# A nanobody against a Rhizobiaceae DUF982 protein

The target is a DUF982 domain-containing protein from Rhizobiaceae, and the sequence used here may cover only one domain of it.

Target sequence: MNNPWSKPVVVLIGEPPVETTVETTQAAAWAMIEDWPVEDGPLIDRALIVCAEVDGGKRKPEDARAAFVAAAEEAGVLVSA

The binder is a nanobody (VHH), numbered sequentially along its chain rather than by an antibody scheme.

Starting nanobody: QVQLVESGGGLVQAGDSLTLSCAASGRLDNIKLMGWFRQHPGKEREFVASINWKGGSTYYADSVKGRFTISRDDVKNMVYLQMNSLKPEDTAVYYCAALEIRITGGELNIYVYWGQGTQVTVSS

In silico complex, binder last:
Amino acid sequence: MNNPWSKPVVVLIGEPPVETTVETTQAAAWAMIEDWPVEDGPLIDRALIVCAEVDGGKRKPEDARAAFVAAAEEAGVLVSA
Amino acid sequence: QVQLVESGGGLVQAGDSLTLSCAASGRLDNIKLMGWFRQHPGKEREFVASINWKGGSTYYADSVKGRFTISRDDVKNMVYLQMNSLKPEDTAVYYCAALEIRITGGELNIYVYWGQGTQVTVSS
């Protein structure tokens, strides 16, 4: 879960919104739980499940990165991927 | 810490309907969402539907949207998947899943729990 992704993702999140660099599955899960502008949605829900699967050793960390990028696009907070 | 038991699978014909049930037990206070996944022979599990436990929002894979409906009974801790207009392509083992999120002492823990699966077979 804590292995850095090969390419970071930058999102604009929190109150007030701040550019936040996300490099790991755990950081992505934390961002979606604590700082996301919405509590739920199709792509954030899926991304959290993928993060849990990565933490459990069932999926590659890069799968969580891809799901996180999709969730960030859904929420309108993606800065760079 | 969370146990999930699926039921309701079986053999049906194309065009039939079927309802799957998932009974959840154990420590459920930190469950964020529950959902259904399915696994076709020789393939990875794929997402089918989810329901957010707090707000009740539902989400579906494109392949089942309009045909399948996920719902819940909060009193009985049950999740249902109503499957209408079944196709042979829906043949799979269906798994119930629950996502647990805990934050303790600044530490984030995120877990997914799976049931044992129930077979759905749709003959043409």

The site is mostly helical. One stretch of the target presents Q26, A29, W30 and I33, and another presents D45, L48, I49, A52 and E53. Between them in the sequence runs an acidic loop that includes E39 and D40.

All structures and outcomes here are computer predictions, based on how a model rates the interface, and none is measured. Each mutant is built on the reference, the best design up to that point, and is compared with it.

## CDR2 and the loops facing W30 and E39

The first mutant is S50P/N52L, in CDR2, where S50 only grazes target D45 and N52 only grazes target D40. The predicted effect is negative, and the starting design remains the reference. The model cannot place this mutant with confidence. Both replacements remove a polar group next to an aspartate, and proline may also strain the backbone, but their effects cannot be separated.

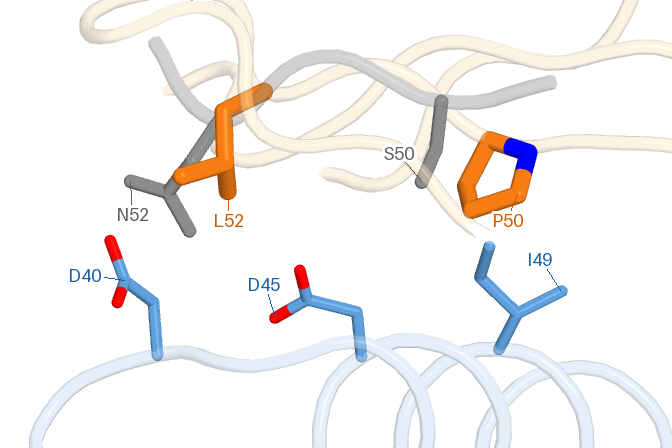
S50P/N52L near target D40, D45 and I49, with old side chains in gray, new ones in orange and target residues in blue. The close-ups each come from a single predicted structure, whose polar contacts are dashed; the discussion ignores those that don't recur across predictions.

L108F/Y111W puts larger rings into CDR3. L108 lies against target A29, W30 and I33, and its backbone hydrogen-bonds to target Q26. Y111 has only marginal contact with target A52. Here the predicted effect is strongly negative, and no reliable binding arrangement emerges. Phenylalanine may fit poorly in the space that leucine fills, though Y111W could share the blame.

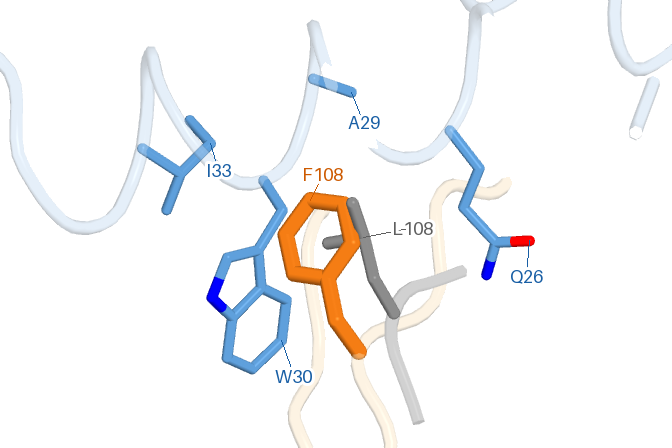
L108F beside target Q26, A29, W30 and I33.

In CDR1, K32G removes a side chain that rests on target L48, at a position that also hydrogen-bonds to the backbone of target E39. This single replacement has a strongly negative predicted effect. The mutant's placement is uncertain, so new contacts cannot be read. Glycine offers no side chain for packing and makes the loop more flexible, and either could unsettle this edge of the interface.

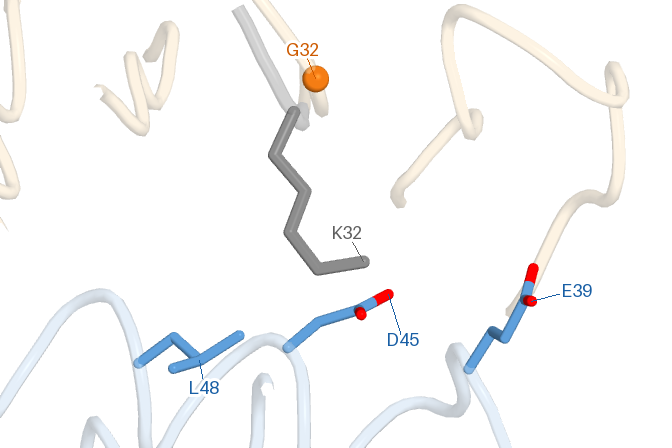
K32G with target E39, D45 and L48.

K32H/G106M exchanges the same lysine, with its links to target E39 and L48, for histidine. It also adds a side chain at G106 in CDR3, which just brushes target W30. The predicted effect is neutral, so the reference stays. H32 makes only faint contact with E39 and L48, and M106 remains marginal to W30. The lysine's hydrogen bond therefore seems dispensable in this pairing. Histidine may keep useful bulk that glycine lacks, though compensation by M106 cannot be excluded.

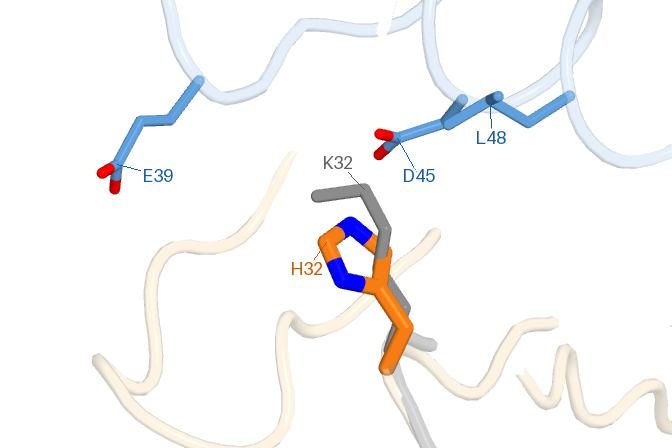
K32H with target E39, D45 and L48.

L108W/Y111L again replaces the leucine that meets target Q26, A29, W30 and I33, along with the tyrosine at the fringe of target A52. A large negative effect is predicted, with no dependable model of the complex. This mutant and L108F/Y111W share an aromatic ring at position 108, which suggests crowding there. Both also lose Y111, however, so neither isolates the cause.

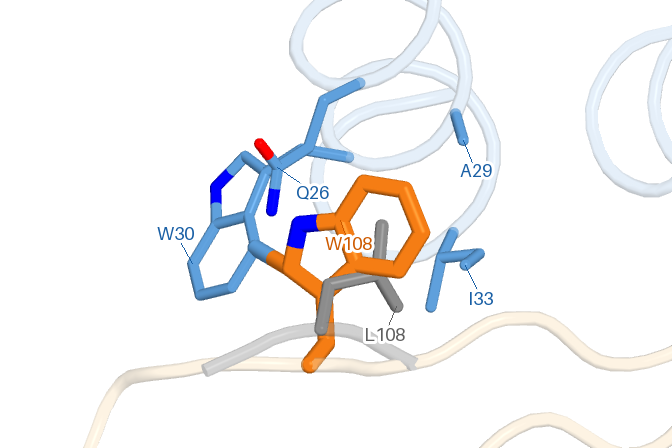
L108W beside target Q26, A29, W30 and I33.

## CDR1 and its neighbors along the D45 helix

L33F enlarges a CDR1 residue that sits against target D45. The predicted effect is strongly positive, and this mutant becomes the reference. F33 keeps the contact with D45 and also reaches target I49. Elsewhere, binder K32 gains a salt bridge to target D40, while binder Y59 loses its hydrogen bond to that aspartate. The broad, flat ring probably covers the helix surface more fully than leucine does, and may seat CDR1 so that the lysine meets the acidic loop.

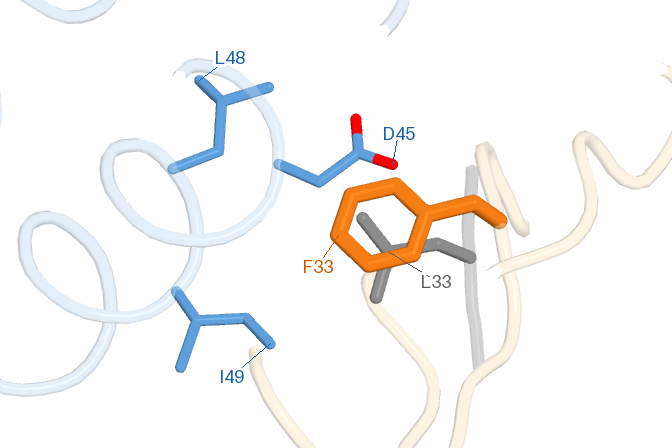
L33F against target D45, L48 and I49.

K32S/Y59M alters two binder residues facing that loop. K32 now has the salt bridge to target D40 as well as its contacts with E39 and L48, and Y59 in CDR2 leans on target D40 and G41. For this pair the predicted effect is sharply negative, and the reference is retained. The nanobody shifts on the target, with S32 making no consistent contact and M59 only skimming target P42. Serine is probably too short to do the lysine's work, but the loss of the tyrosine ring may matter too.

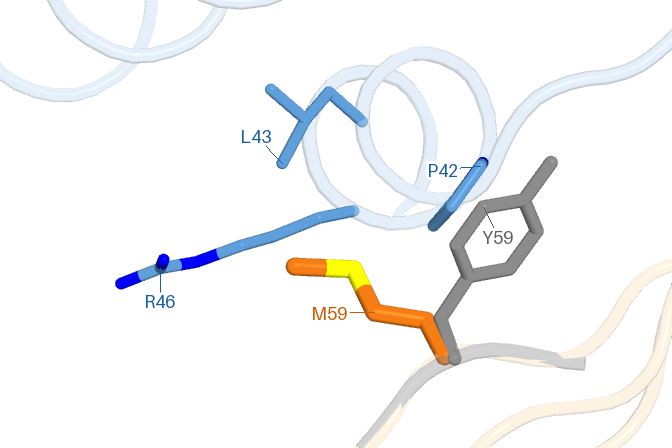
Y59M near target P42, L43 and R46, with the previous binder superimposed on the new pose.

K32Q/I110P removes the charge from the lysine that engages target E39, D40 and L48. It also replaces I110, a CDR3 residue in contact with target A52. The predicted effect is again strongly negative, and the model finds no convincing placement. Glutamine cannot form a salt bridge, while proline restricts the backbone and could distort CDR3. Either might account for the result.

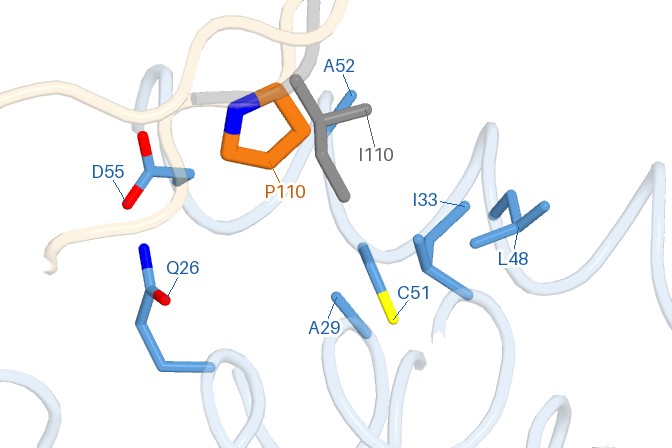
I110P with nearby target residues, including A29, I33, L48, C51 and A52.

## CDR3 on the nonpolar face, and the residues behind CDR1

L108P, on its own, replaces the leucine that covers target A29, W30 and I33 and hydrogen-bonds through its backbone to Q26. The prediction shows a large negative effect. P108 still touches W30 and I33, but the A29 contact and the Q26 hydrogen bond are gone. Proline has no backbone NH to donate and limits the shapes a loop can take, which plausibly explains the lost bond. Its compact ring also offers less reach than leucine.

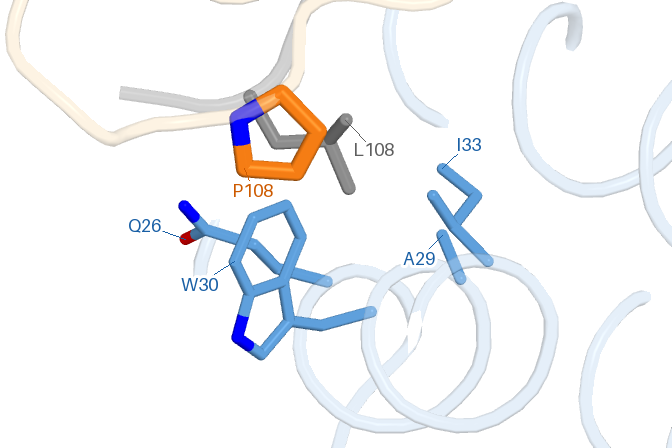
L108P beside target Q26, A29, W30 and I33.

I101V/I110L makes two conservative replacements in CDR3, where I101 rests on target I33 and I110 on target A52. Together they have a positive predicted effect, and the mutant takes over as the reference. V101 keeps the I33 contact despite being smaller, and L110 touches target L48 as well as A52. Binder K32 now also lies against target I33. Trimming one side chain and moving the branch point of the other may let the nonpolar surfaces mesh more closely, though neither replacement can be credited alone.

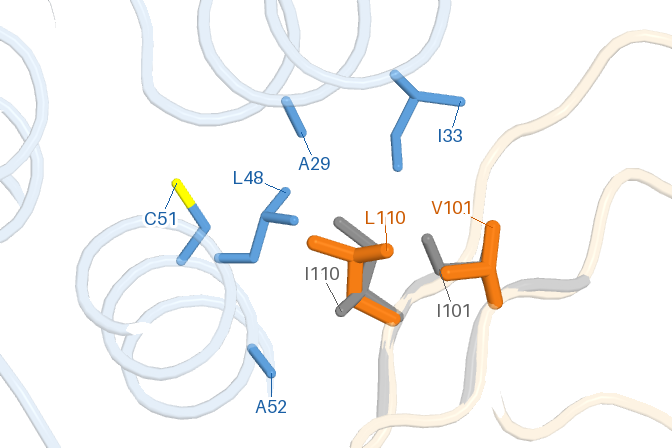
I101V/I110L with target A29, I33, L48, C51 and A52.

M34I changes the binder residue that follows F33, one with no sustained contact with the target. Its predicted effect is positive, so M34I is carried forward into the reference. I34 makes no lasting target contact either, and the contacts do not explain the gain. This position usually points into the nanobody core, so one possibility is that isoleucine supports CDR1 from behind.

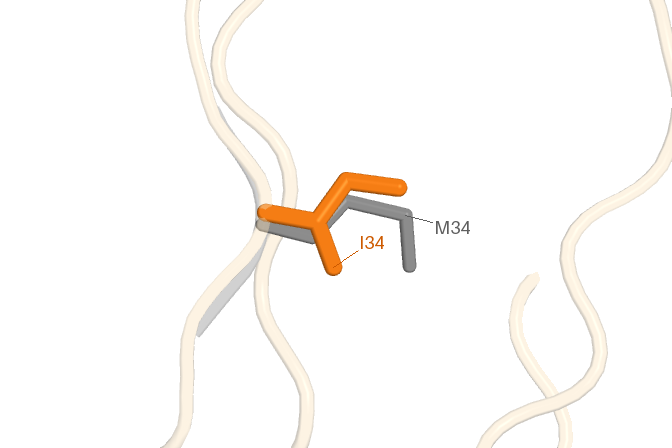
M34I, with no target residue close enough to be drawn.

L108I keeps the size of the side chain lying on target A29, W30 and I33, beside the backbone bond to Q26, but changes its branching. The predicted effect is negligible, and the reference keeps leucine. I108 reproduces all of these contacts, including the hydrogen bond. Taken with the proline and aromatic mutants, this suggests that the spot suits a medium-sized aliphatic side chain on an ordinary backbone.

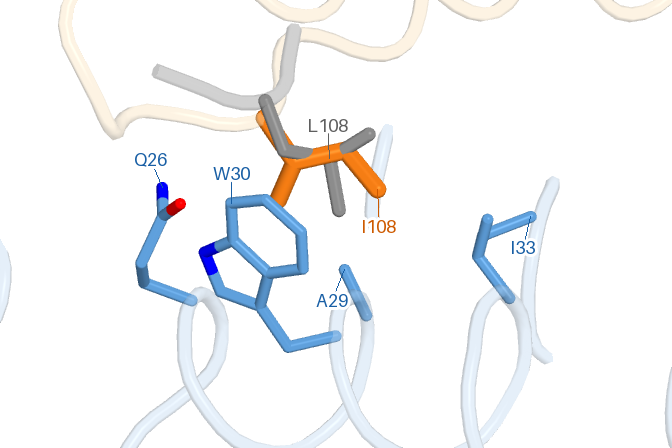
L108I beside target Q26, A29, W30 and I33.

## The D45–I49 patch and the margins of CDR3

F33L restores the original leucine where the binder's phenylalanine spans target D45 and I49. The predicted effect is strongly negative. L33 touches only D45, and the salt bridge from K32 to target D40 disappears. Binder F37 also loses target R46, and L110 loses target L48. New contacts from binder N52, Y59 and L110 to target D40, P42 and C51, respectively, do not make up for this. The reversal mirrors L33F and supports the idea that the ring helps position its neighbors as well as packing directly.

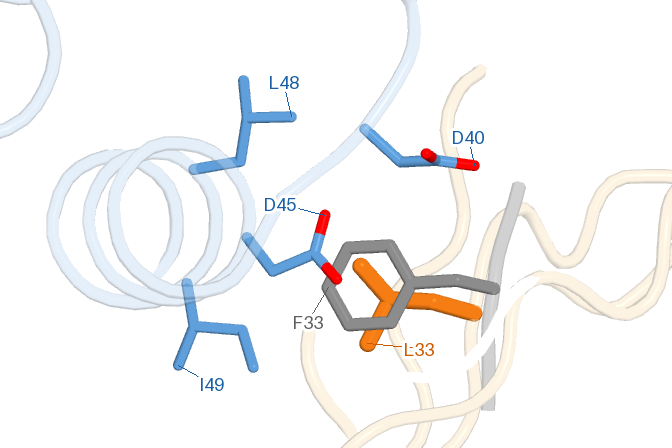
F33L with target D40, D45, L48 and I49.

G106Y places a large ring at the CDR3 glycine that lightly touches target W30. Essentially no effect is predicted, and the reference is unchanged. Like methionine before it, Y106 hardly engages W30. The position probably lies outside the packed interface, where added bulk neither helps nor clashes.

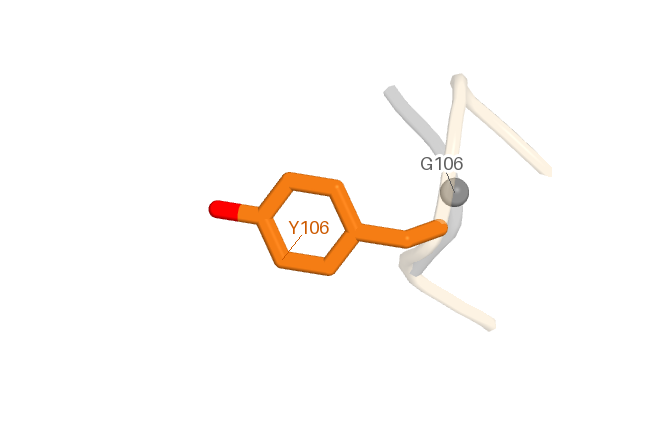
G106Y, with no target residue close enough to be drawn.

V112A shortens a CDR3 side chain that contacts target I49 and A52. The predicted effect is about neutral, so valine stays. A112 still meets I49 but no longer A52, and binder L110 loses its contact with target L48. These contacts seem to contribute little, or their loss is offset in a way the contacts do not reveal.

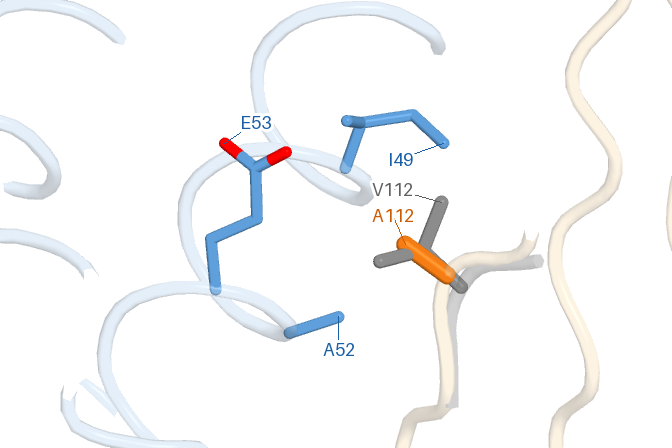
V112A with target I49, A52 and E53.

F33I/L99F removes the aromatic ring from CDR1, where it covers target D45 and I49. It adds one in CDR3, where L99 lies on target L48 and I49. This exchange has a strongly negative predicted effect and is not kept. The nanobody settles in a different position, with its I33 touching target D45, L48 and I49, and its F99 touching I49 and A52. Binder N52 gains contact with target D40 and D45, including a hydrogen bond to D45. However, K32 loses the D40 salt bridge, and F37 leaves target R46 and I49. The lost salt bridge recalls F33L and suggests that the missing ring matters, although F99 could also be displacing the binder.

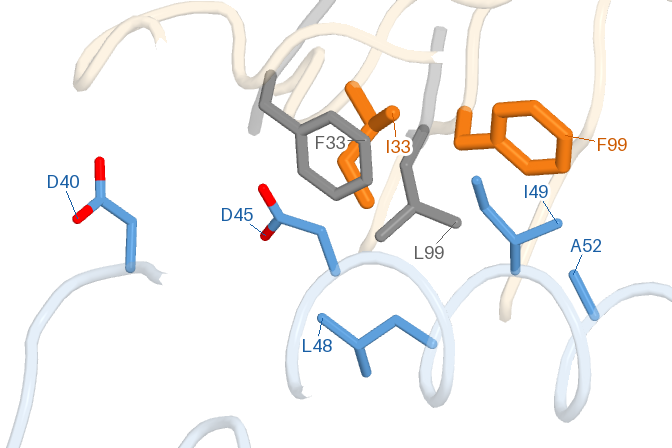
F33I/L99F with target D40, D45, L48, I49 and A52.

F33R/N52L puts a positive charge in place of the ring on target D45 and I49. It also replaces N52, which hydrogen-bonds to target D40 in the current reference. The effect is predicted to be strongly negative, and the model gives no trustworthy arrangement of the pair. Arginine might seem a natural partner for D45, but it is probably a poor cover for nonpolar I49. Leucine, meanwhile, cannot keep the hydrogen bond to D40. N52L appears in both this mutant and S50P/N52L but never alone, so its own cost is uncertain.

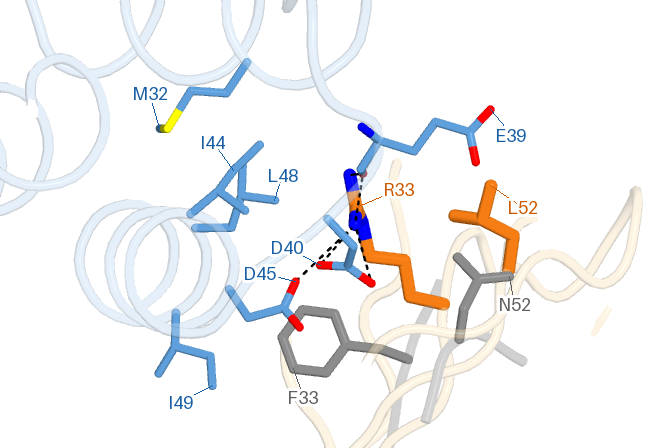
F33R/N52L with nearby target residues, including E39, D40, D45, L48 and I49.

## The whole interface

The best design overall carries L33F/M34I/I101V/I110L. It is predicted to bind far better than the starting nanobody, and its interface is modelled with confidence.

Final nanobody: QVQLVESGGGLVQAGDSLTLSCAASGRLDNIKFIGWFRQHPGKEREFVASINWKGGSTYYADSVKGRFTISRDDVKNMVYLQMNSLKPEDTAVYYCAALEVRITGGELNLYVYWGQGTQVTVSS

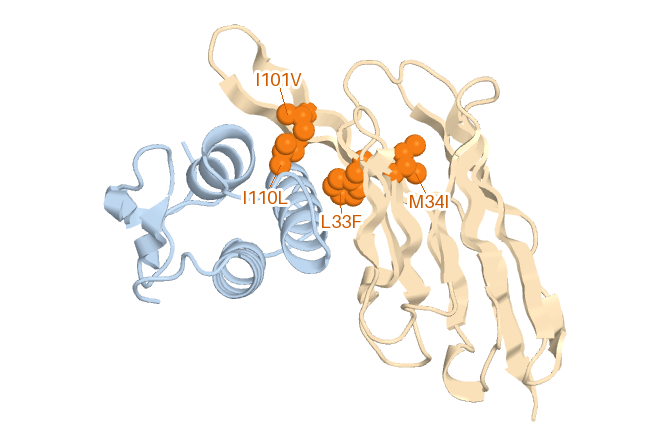
The final complex, with the target in pale blue, the binder in pale orange and the side chains that differ from the start as orange spheres.

The predictions favor a binder that covers the target's nonpolar helix faces and meets its acidic loop with polar groups. The clearest preference is for phenylalanine at binder position 33, across target D45 and I49. Beside it, K32 links target E39, D40, I33 and L48. Lysine is the safest choice there, with histidine tolerated in one early pairing. In CDR2, S50 and N52 hydrogen-bond to target D45 and D40, and Y59 rests on D40 and G41.

In CDR3, the predictions favor aliphatic side chains of moderate size. Position 108 takes leucine or isoleucine against target A29, W30 and I33, with its backbone bonded to Q26. V101 and L110 are favored as a pair, while L99 covers target L48 and I49 and I103 meets W30. Away from the contact surface, isoleucine is preferred to methionine at binder position 34. The framework adds contacts whose importance is untested: F37 on target R46 and I49, F47 on P42 and D45, W114 on I49 and E53, and a salt bridge from E44 to target R59.

Binder position 106 accepts large side chains and position 112 accepts alanine, without predicted gain. The predictions argue most directly against glycine at 32, leucine at 33 and proline at 108. On the weaker evidence of double mutants, they also disfavor aromatic rings at 99 or 108, proline at 50 or 110, serine or glutamine at 32, isoleucine or arginine at 33, and nonpolar replacements for the CDR2 residues facing the target's aspartates.